The starting design is an antibody Fv modelled against a mitotic inducer protein phosphatase from Thermoproteota, whose sequence here may represent a single domain.

Target sequence: MGGKHGKYVYVKRGDGWYVKVRVFKNRPQDSPEKYLVVGPKRREAPITFQVLEEEDLPEEARRALYLV

Starting design: VH: QVQLVQSGAEVKKPGASVKVSCKASGYNITNYAINWMRQAPGQGLEWMGWIFLLIDYIKYADKFQGRVTFTLDTSISTAYMELSRLRSDDTAVYYCARKKGGTYGLAYWGQGTLVTVSS VL: DVVMTQSPLSLPVTLGQPASISCRSSQSVVGGAGVTYLHWYLQKPGQSPQLLIYKASNRASGVPDRFSGSGSGTDFTLKISRVEAEDVGVYYCMQGLHMPHTFGQGTKLEIK

Backbone model:
Amino acid sequence: MGGKHGKYVYVKRGDGWYVKVRVFKNRPQDSPEKYLVVGPKRREAPITFQVLEEEDLPEEARRALYLV
Amino acid sequence: QVQLVQSGAEVKKPGASVKVSCKASGYNITNYAINWMRQAPGQGLEWMGWIFLLIDYIKYADKFQGRVTFTLDTSISTAYMELSRLRSDDTAVYYCARKKGGTYGLAYWGQGTLVTVSS
Amino acid sequence: DVVMTQSPLSLPVTLGQPASISCRSSQSVVGGAGVTYLHWYLQKPGQSPQLLIYKASNRASGVPDRFSGSGSGTDFTLKISRVEAEDVGVYYCMQGLHMPHTFGQGTKLEIK
């Protein structure tokens, strides 16, 4: 039962783009390392994924949403 | 269709604890942060923090750190706020609330729970 | 903590006249990509707060178009073009960028 398991969500940026994010539930909640942006931005989130808004994330984690 | 229904008013003595419930319907309670606010009589709104179980994110405003605990019971779709070591200035109406997706603001509010702390 | 300062704190208005409420933050509430984390709520007498405006200028569902919001950075304004009796209550601005989230002191709108 190895390593950490992340949950995948999409985060809607303030400009309307969606970004897939891996959330590492076992990492400290205020750590930017809890949130890993994966893949490119998209116009829509797949219906099978939960969608968050960027304000749901810690301030320090929000910057990474905009590097893609 | 989204509703947040809170437990009834409470009267407590100083030093006691209170646990306010907030029952959610119309959605999966883990998918949105439940925010907690309070409002002392004749005063403004004060944010106490939130619990967002989907991402294991619990935040307490510093003022309440060490006295407040947020929990969820997902089996009955209910959030709880417990405030300990009550003082008379904890007398307030306590609210739970959550965002409507896409709006960034708190669109759904519970009806409020009056907690009175008196000797 | 980011301090949100509203002006005026008491606002008596004649029915049918415009009203304007100011909100100033002690720090910018504009985040990445220019997203503004400034929201307005109305608490009618005896009721829970209700969302009026989100992200400074977007009306929430069901909010009449006589309500409008504007501003940027640290200075924000809520306007009511023509006050109606149902607009009575306490108006709060709120910032959601910085933890802890904070509200203004409230502006009590009353009909003269």
């Amino acid at each position: 039962m190895g390593g950490k398991h992340g949950k995948y969500v999409y985060v809607k940026r303030g400009d309307g783009w969606y970004v897939k994010v891996r959330v590492f539930k076992n990492r400290p909640q205020d750590s930017p390392e809890k949130y890993l942006v994966v893949g490119p931005k998209r116009r829509e989130a797949p219906i099978t994924f939960q969608v968050l808004e960027e304000e749901d994330l810690p301030e320090e984690a929000r910057r990474a949403l905009y590097l893609v | 269709q989204v509703q947040l229904v809170q437990s009834g008013a409470e009267v407590k003595k100083p030093g006691a604890s209170v646990k306010v419930s907030c029952k959610a319907s119309g959605y999966n309670i883990t998918n949105y942060a439940i925010n907690w606010m309070r409002q002392a009589p004749g005063q403004g709104l004060e944010w106490m923090g939130w619990i967002f179980l989907l991402i294991d994110y619990i935040k307490y405003a510093d003022k309440f750190q060490g006295r407040v605990t947020f929990t969820l019971d997902t089996s009955i779709s209910t959030a709880y706020m417990e405030l300990s070591r009550l003082r008379s200035d904890d007398t307030a109406v306590y609210y739970c609330a959550r965002k409507k997706g896409g709006t960034y603001g708190l669109a759904y509010w519970g009806q409020g729970t009056l907690v009175t702390v008196s000797s | 903590d980011v301090v949100m300062t509203q002006s005026p704190l008491s606002l008596p208005v004649t029915l049918g006249q415009p009203a304007s409420i100011s909100c100033r933050s002690s720090q910018s509430v504009v985040g990445g990509a220019g997203v503004t984390y400034l929201h307005w709520y109305l608490q009618k007498p005896g009721q829970s707060p209700q969302l009026l405006i989100y992200k400074a200028s977007n009306r929430a569902s069901g909010v009449p178009d006589r309500f409008s919001g504007s501003g940027s950075g640290t200075d924000f304004t809520l306007k009511i073009s023509r006050v109606e009796a149902e607009d009575v209550g306490v108006y709060y601005c709120m910032q959601g960028l910085h933890m802890p989230h904070t509200f203004g002191q409230g502006t009590k709108l009353e009909i003269k």

Residues are numbered sequentially along each chain, with HC and LC marking the antibody's heavy and light chains. All structures and outcomes are computed predictions, untested by experiment.

In CDR-H2, HC Phe52, Leu54, Ile55 and Tyr57 cover a partly hydrophobic surface that includes target Val23, Tyr35, Leu52 and Pro58. From CDR-H3, HC Lys99 forms salt bridges with target Glu53, Glu55 and Asp56, while CDR-L1 reaches target Gly14 and Tyr66. Each variant is compared with the reference, the best design so far.

## Variant 1: HC position 52

Mutating HC Phe52 to Leu is predicted to boost binding. Leucine keeps the ring's contacts with target Leu52 and Asp56, and its neighbours gain packing: HC Leu54 against target Val9 and Leu52, and HC Ile55 against target Leu52. The smaller side chain probably lets CDR-H2 settle more closely. This variant becomes the reference.

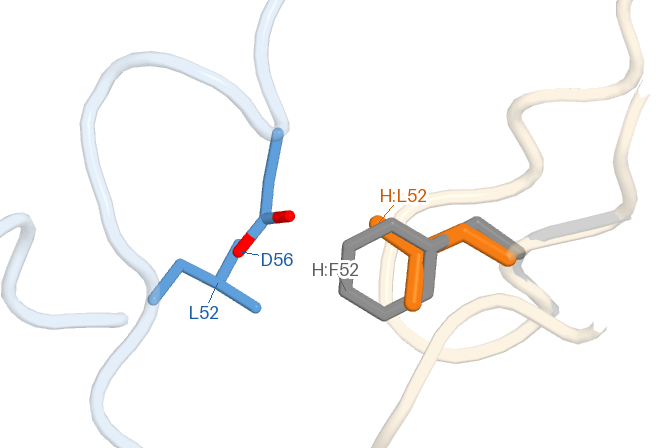
HC Phe52 to Leu beside target Leu52 and Asp56, with the old side chain gray, the new one orange and target residues blue. The close-ups each come from a single predicted structure, whose polar contacts are dashed; the description keeps to bonds found in a majority of the models.

## Variant 2: HC position 57

With HC Tyr57 to Leu, the modelled interaction gets much weaker. The tyrosine lies against target Gln29, Leu57 and Pro58, whereas the variant cannot be placed reliably on the target. Leucine may lack the breadth and reach of the aromatic ring.

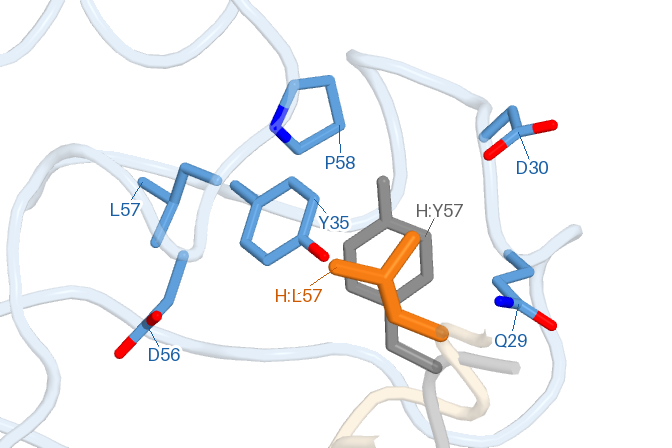
HC Tyr57 to Leu, with nearby target residues including Gln29, Leu57 and Pro58.

## Variant 3: HC position 55

HC Ile55 to Trp has a strongly negative predicted effect. Isoleucine nestles among target Val23, Tyr35 and Leu52, and its backbone hydrogen bonds to target Lys34. No dependable binding arrangement emerges with tryptophan, which is plausibly too bulky for this niche.

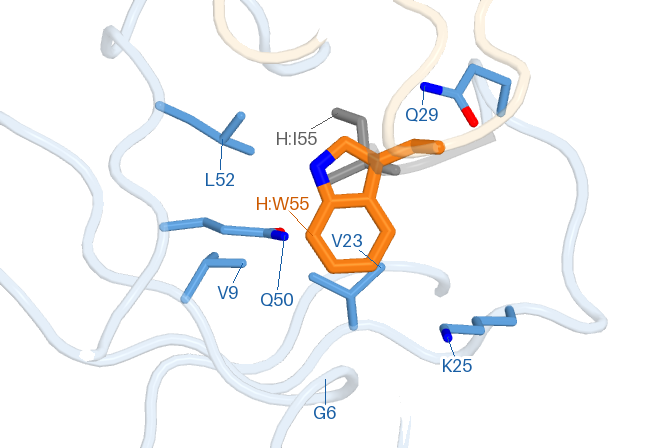
HC Ile55 to Trp among target residues including Val9, Val23 and Leu52.

## Variant 4: HC position 54

Changing HC Leu54 to Trp makes the modelled interface deteriorate sharply. Leucine touches target Lys7, Val9, Gln50 and Leu52. The variant's position on the target is uncertain, so crowding by the large indole ring is only a possible explanation.

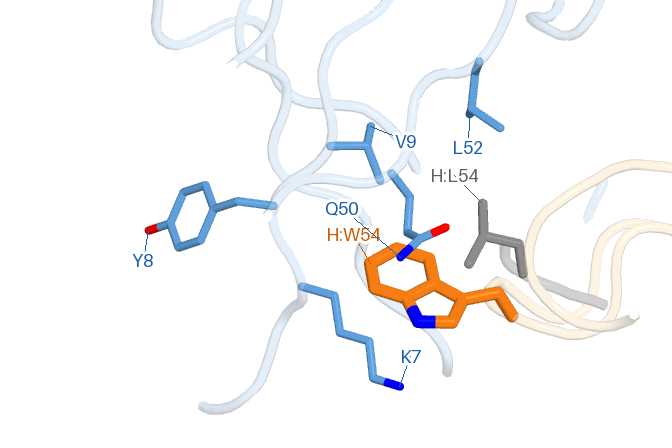
HC Leu54 to Trp beside target Lys7, Tyr8, Val9, Gln50 and Leu52.

## Variant 5: LC position 32

With LC Gly32 to Phe, the modelled interaction gets stronger. This CDR-L1 glycine has no persistent contact, but phenylalanine rests against Arg62, Arg63 and Tyr66 on a target helix. An aromatic ring can pack against tyrosine and against the long side chains of arginine, so the added buried surface likely explains the gain. The mutation joins HC Leu52 in the reference.

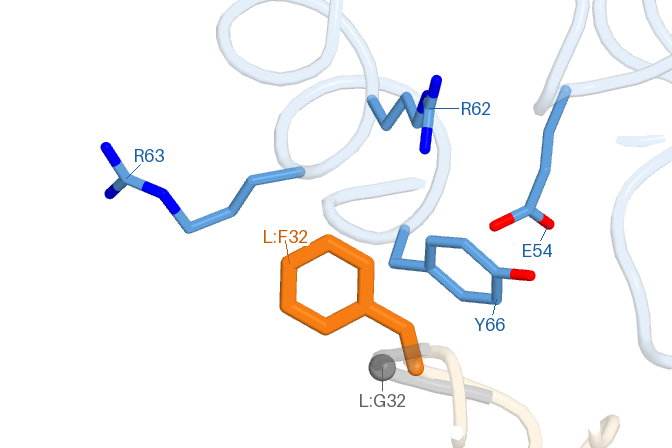
LC Gly32 to Phe with target Glu54, Arg62, Arg63 and Tyr66.

## Variant 6: HC position 57

HC Tyr57 to Leu, now made alongside LC Phe32, is predicted to diminish binding greatly. In this reference the tyrosine packs against target Asp56, Leu57 and Pro58, while leucine only grazes target Gln29, Asp30, Tyr35 and Asp56. The added light-chain contacts apparently cannot make up for losing the ring.

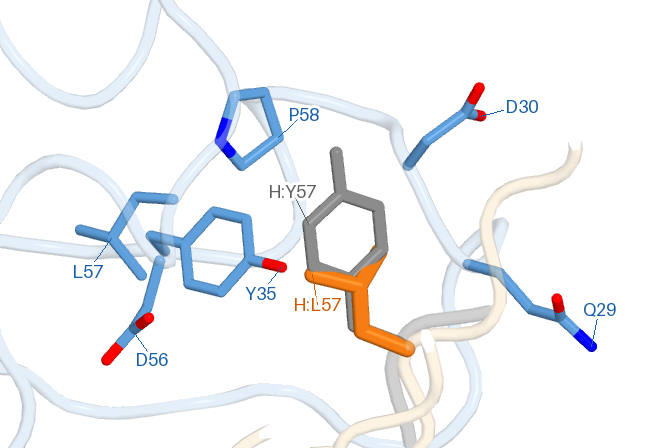
HC Tyr57 to Leu near target Gln29, Asp30, Tyr35, Asp56, Leu57 and Pro58.

## Variant 7: HC position 102

The predicted effect of HC Gly102 to Ala is strongly negative. Alanine packs against target Glu53, which glycine only brushes, and the HC Thr103 backbone gains a hydrogen bond to that residue. However, HC Tyr104 loses its packing against target Glu55, and LC His98 loses its hydrogen bond to target Glu59. Even a methyl group may reshape CDR-H3 enough to outweigh a local gain.

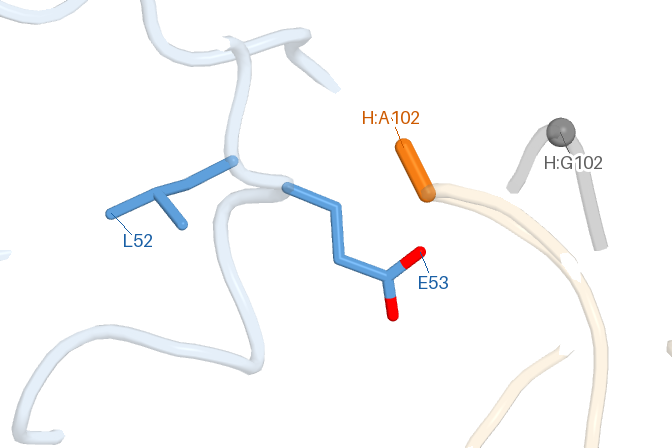
HC Gly102 to Ala near target Leu52 and Glu53, with the old binder overlaid on the new pose.

## Variant 8: HC position 52

HC Leu52 to Asn makes the modelled interaction weaker. Packing against target Leu52 and Asp56 dwindles to glancing contact. Asparagine is close to leucine in size, but its polar amide is probably a poorer partner for the target's leucine.

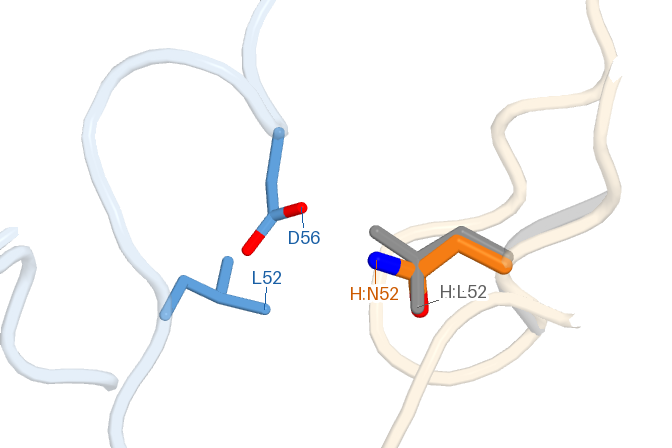
HC Leu52 to Asn next to target Leu52 and Asp56.

## Variant 9: HC position 55

The modelled interface deteriorates markedly with HC Ile55 to Met. Methionine retains the isoleucine's contacts and also reaches target Leu57, but HC Leu52 no longer packs against target Leu52, nor HC Asp56 against target Lys25. Together with the tryptophan result, this suggests that a compact, branched side chain seats the loop better than a longer one.

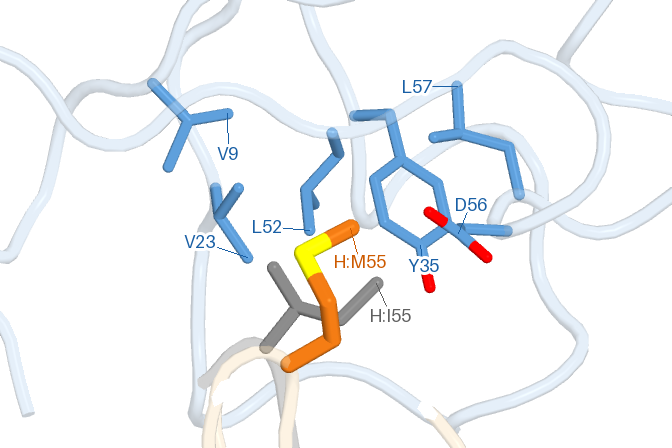
HC Ile55 to Met among target residues including Val23, Tyr35, Leu52 and Leu57.

## Variant 10: HC position 52

HC Leu52 to Tyr is predicted to diminish binding substantially. Tyrosine still meets target Leu52 and Asp56, yet HC Leu54 loses target Val9 and Leu52, and HC Tyr57 loses target Asp56. As with the original phenylalanine, a ring here seems to hold neighbouring residues away from the surface.

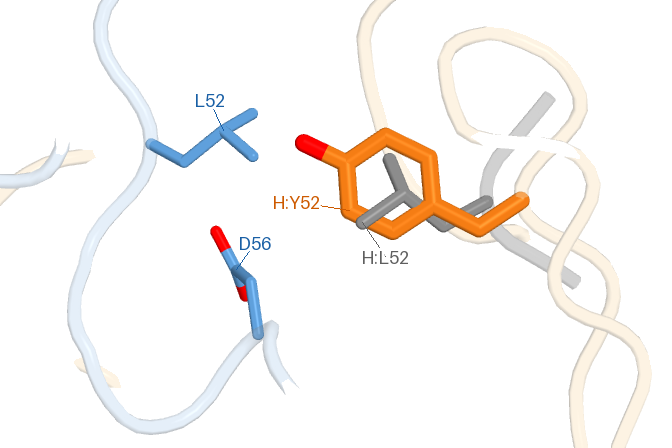
HC Leu52 to Tyr beside target Leu52 and Asp56.

## Variant 11: HC position 52

With HC Leu52 to Pro, the modelled interaction gets far weaker. Leucine sits against target Leu52 and Asp56, but the proline variant yields no trustworthy complex for comparison. Proline restricts the backbone and removes its amide hydrogen, which could distort CDR-H2.

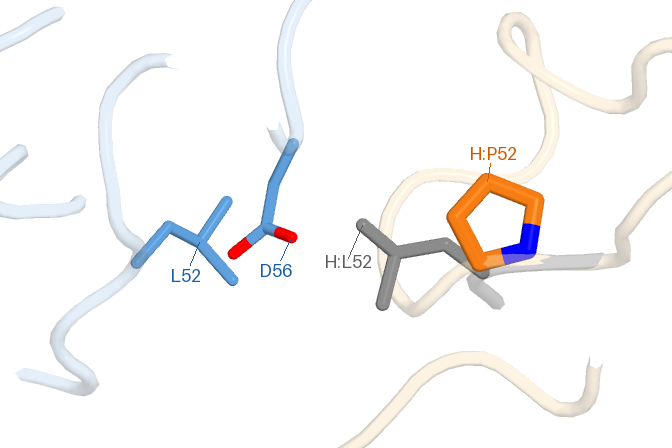
HC Leu52 to Pro near target Leu52 and Asp56, with the variant overlaid on the earlier design's pose.

## Variant 12: HC position 58

HC Ile58 to Thr has a large negative predicted effect. The isoleucine's backbone hydrogen bonds to target Gln29, whereas threonine makes no lasting contact and the antibody shifts on the target. HC Leu52 and Tyr57 lose their packing against target Asp56, as does HC Tyr104 against target Glu55. The isoleucine side chain may therefore matter indirectly, by supporting the loop's shape.

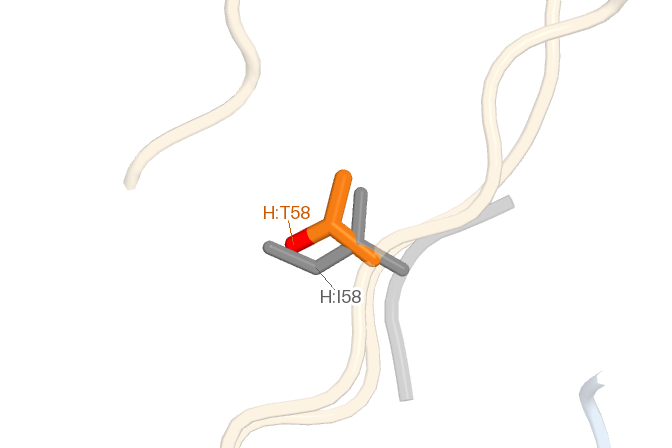
HC Ile58 to Thr, with the old binder overlaid on the new pose and no target residue near enough to draw.

## Variant 13: HC position 101

The modelled interface improves with HC Gly101 to Arg. Where glycine has no consistent contact, arginine lies against target Val51 and hydrogen bonds to its backbone. Its long reach to this strand appears to outweigh the loss of contact between HC Leu54 and target Lys7. The mutation is carried into the reference.

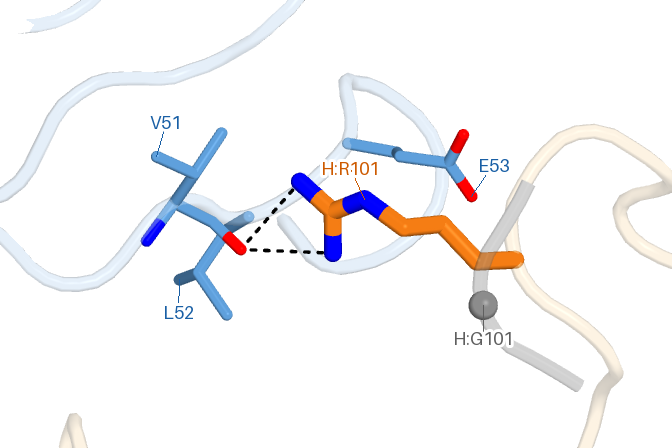
HC Gly101 to Arg with target Val51, Leu52 and Glu53.

## Variant 14: HC position 104

HC Tyr104 to Asn leaves predicted binding about unchanged. Tyrosine packs against target Glu53 and Glu55; asparagine keeps only the latter but adds a hydrogen bond to it. HC Lys99 also stops packing against target Glu55. The polar gain may roughly offset the lost packing, and the reference keeps its tyrosine.

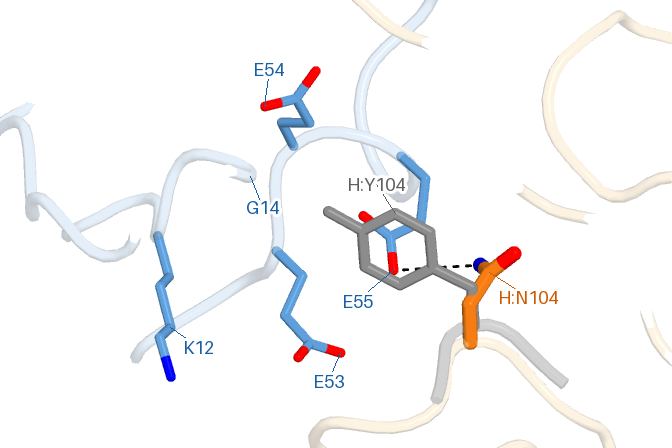
HC Tyr104 to Asn near target Lys12, Gly14, Glu53, Glu54 and Glu55.

## Variant 15: HC position 52

HC Leu52 to Lys is predicted to diminish binding. Lysine adds a salt bridge with target Asp56 and a hydrogen bond to its backbone, and HC Tyr57 gains a hydrogen bond to target Asp30. However, the leucine's packing against target Leu52 disappears, and HC Asn31, Trp50 and Leu54 lose interactions with target Gln50, Asp56 and Val9, respectively. The new charge pair seemingly cannot replace a snug hydrophobic fit.

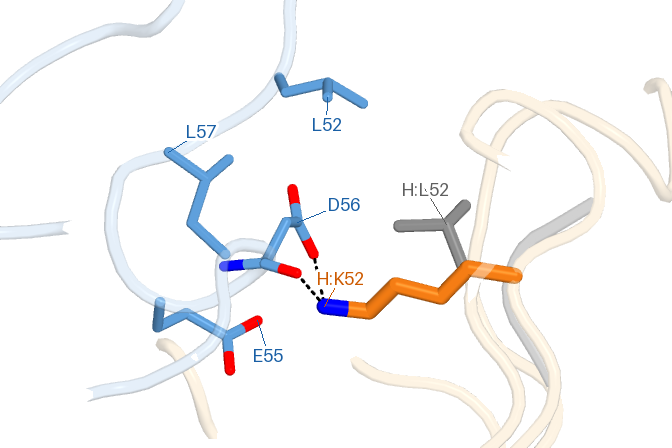
HC Leu52 to Lys with target Leu52, Glu55, Asp56 and Leu57.

## The final design and what the target favors

The best design combines HC Phe52 to Leu, LC Gly32 to Phe and HC Gly101 to Arg. Its interface is predicted with confidence, and the modelled interaction is much stronger than at the start.

Final design: VH: QVQLVQSGAEVKKPGASVKVSCKASGYNITNYAINWMRQAPGQGLEWMGWILLLIDYIKYADKFQGRVTFTLDTSISTAYMELSRLRSDDTAVYYCARKKRGTYGLAYWGQGTLVTVSS VL: DVVMTQSPLSLPVTLGQPASISCRSSQSVVGFAGVTYLHWYLQKPGQSPQLLIYKASNRASGVPDRFSGSGSGTDFTLKISRVEAEDVGVYYCMQGLHMPHTFGQGTKLEIK

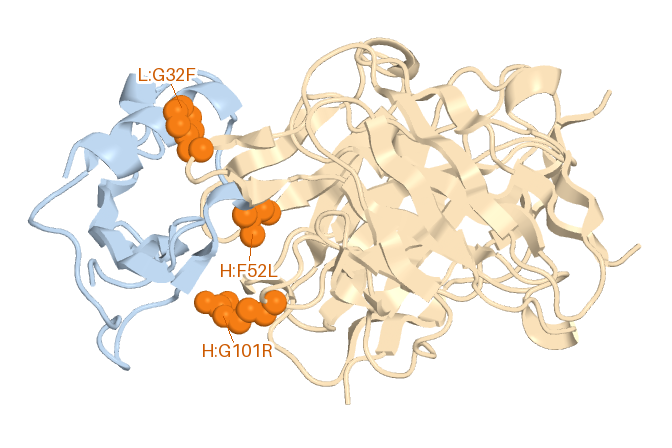
The final complex, with the target pale blue, the binder pale orange and side chains that differ from the start as orange spheres.

The predictions favor a closely fitted CDR-H2, with branched aliphatic side chains at HC Leu52, Leu54 and Ile55 around target Leu52, an aromatic ring at HC Tyr57, and HC Ile58 retained. In CDR-H3, the favored design sets positive HC Lys99 against target Glu53, Glu55 and Asp56, extends HC Arg101 to the backbone of target Val51, and keeps HC Gly102. HC position 104 accepts either tyrosine or asparagine. Aromatic LC Phe32 broadens the interface over target Arg62, Arg63 and Tyr66.

The predictions disfavor aromatic, polar or proline replacements for HC Leu52, tryptophan at HC 54 or 55, methionine at HC 55, leucine at HC 57, threonine at HC 58 and alanine at HC 102. New contacts are expected to help most when they leave the surrounding packing largely intact.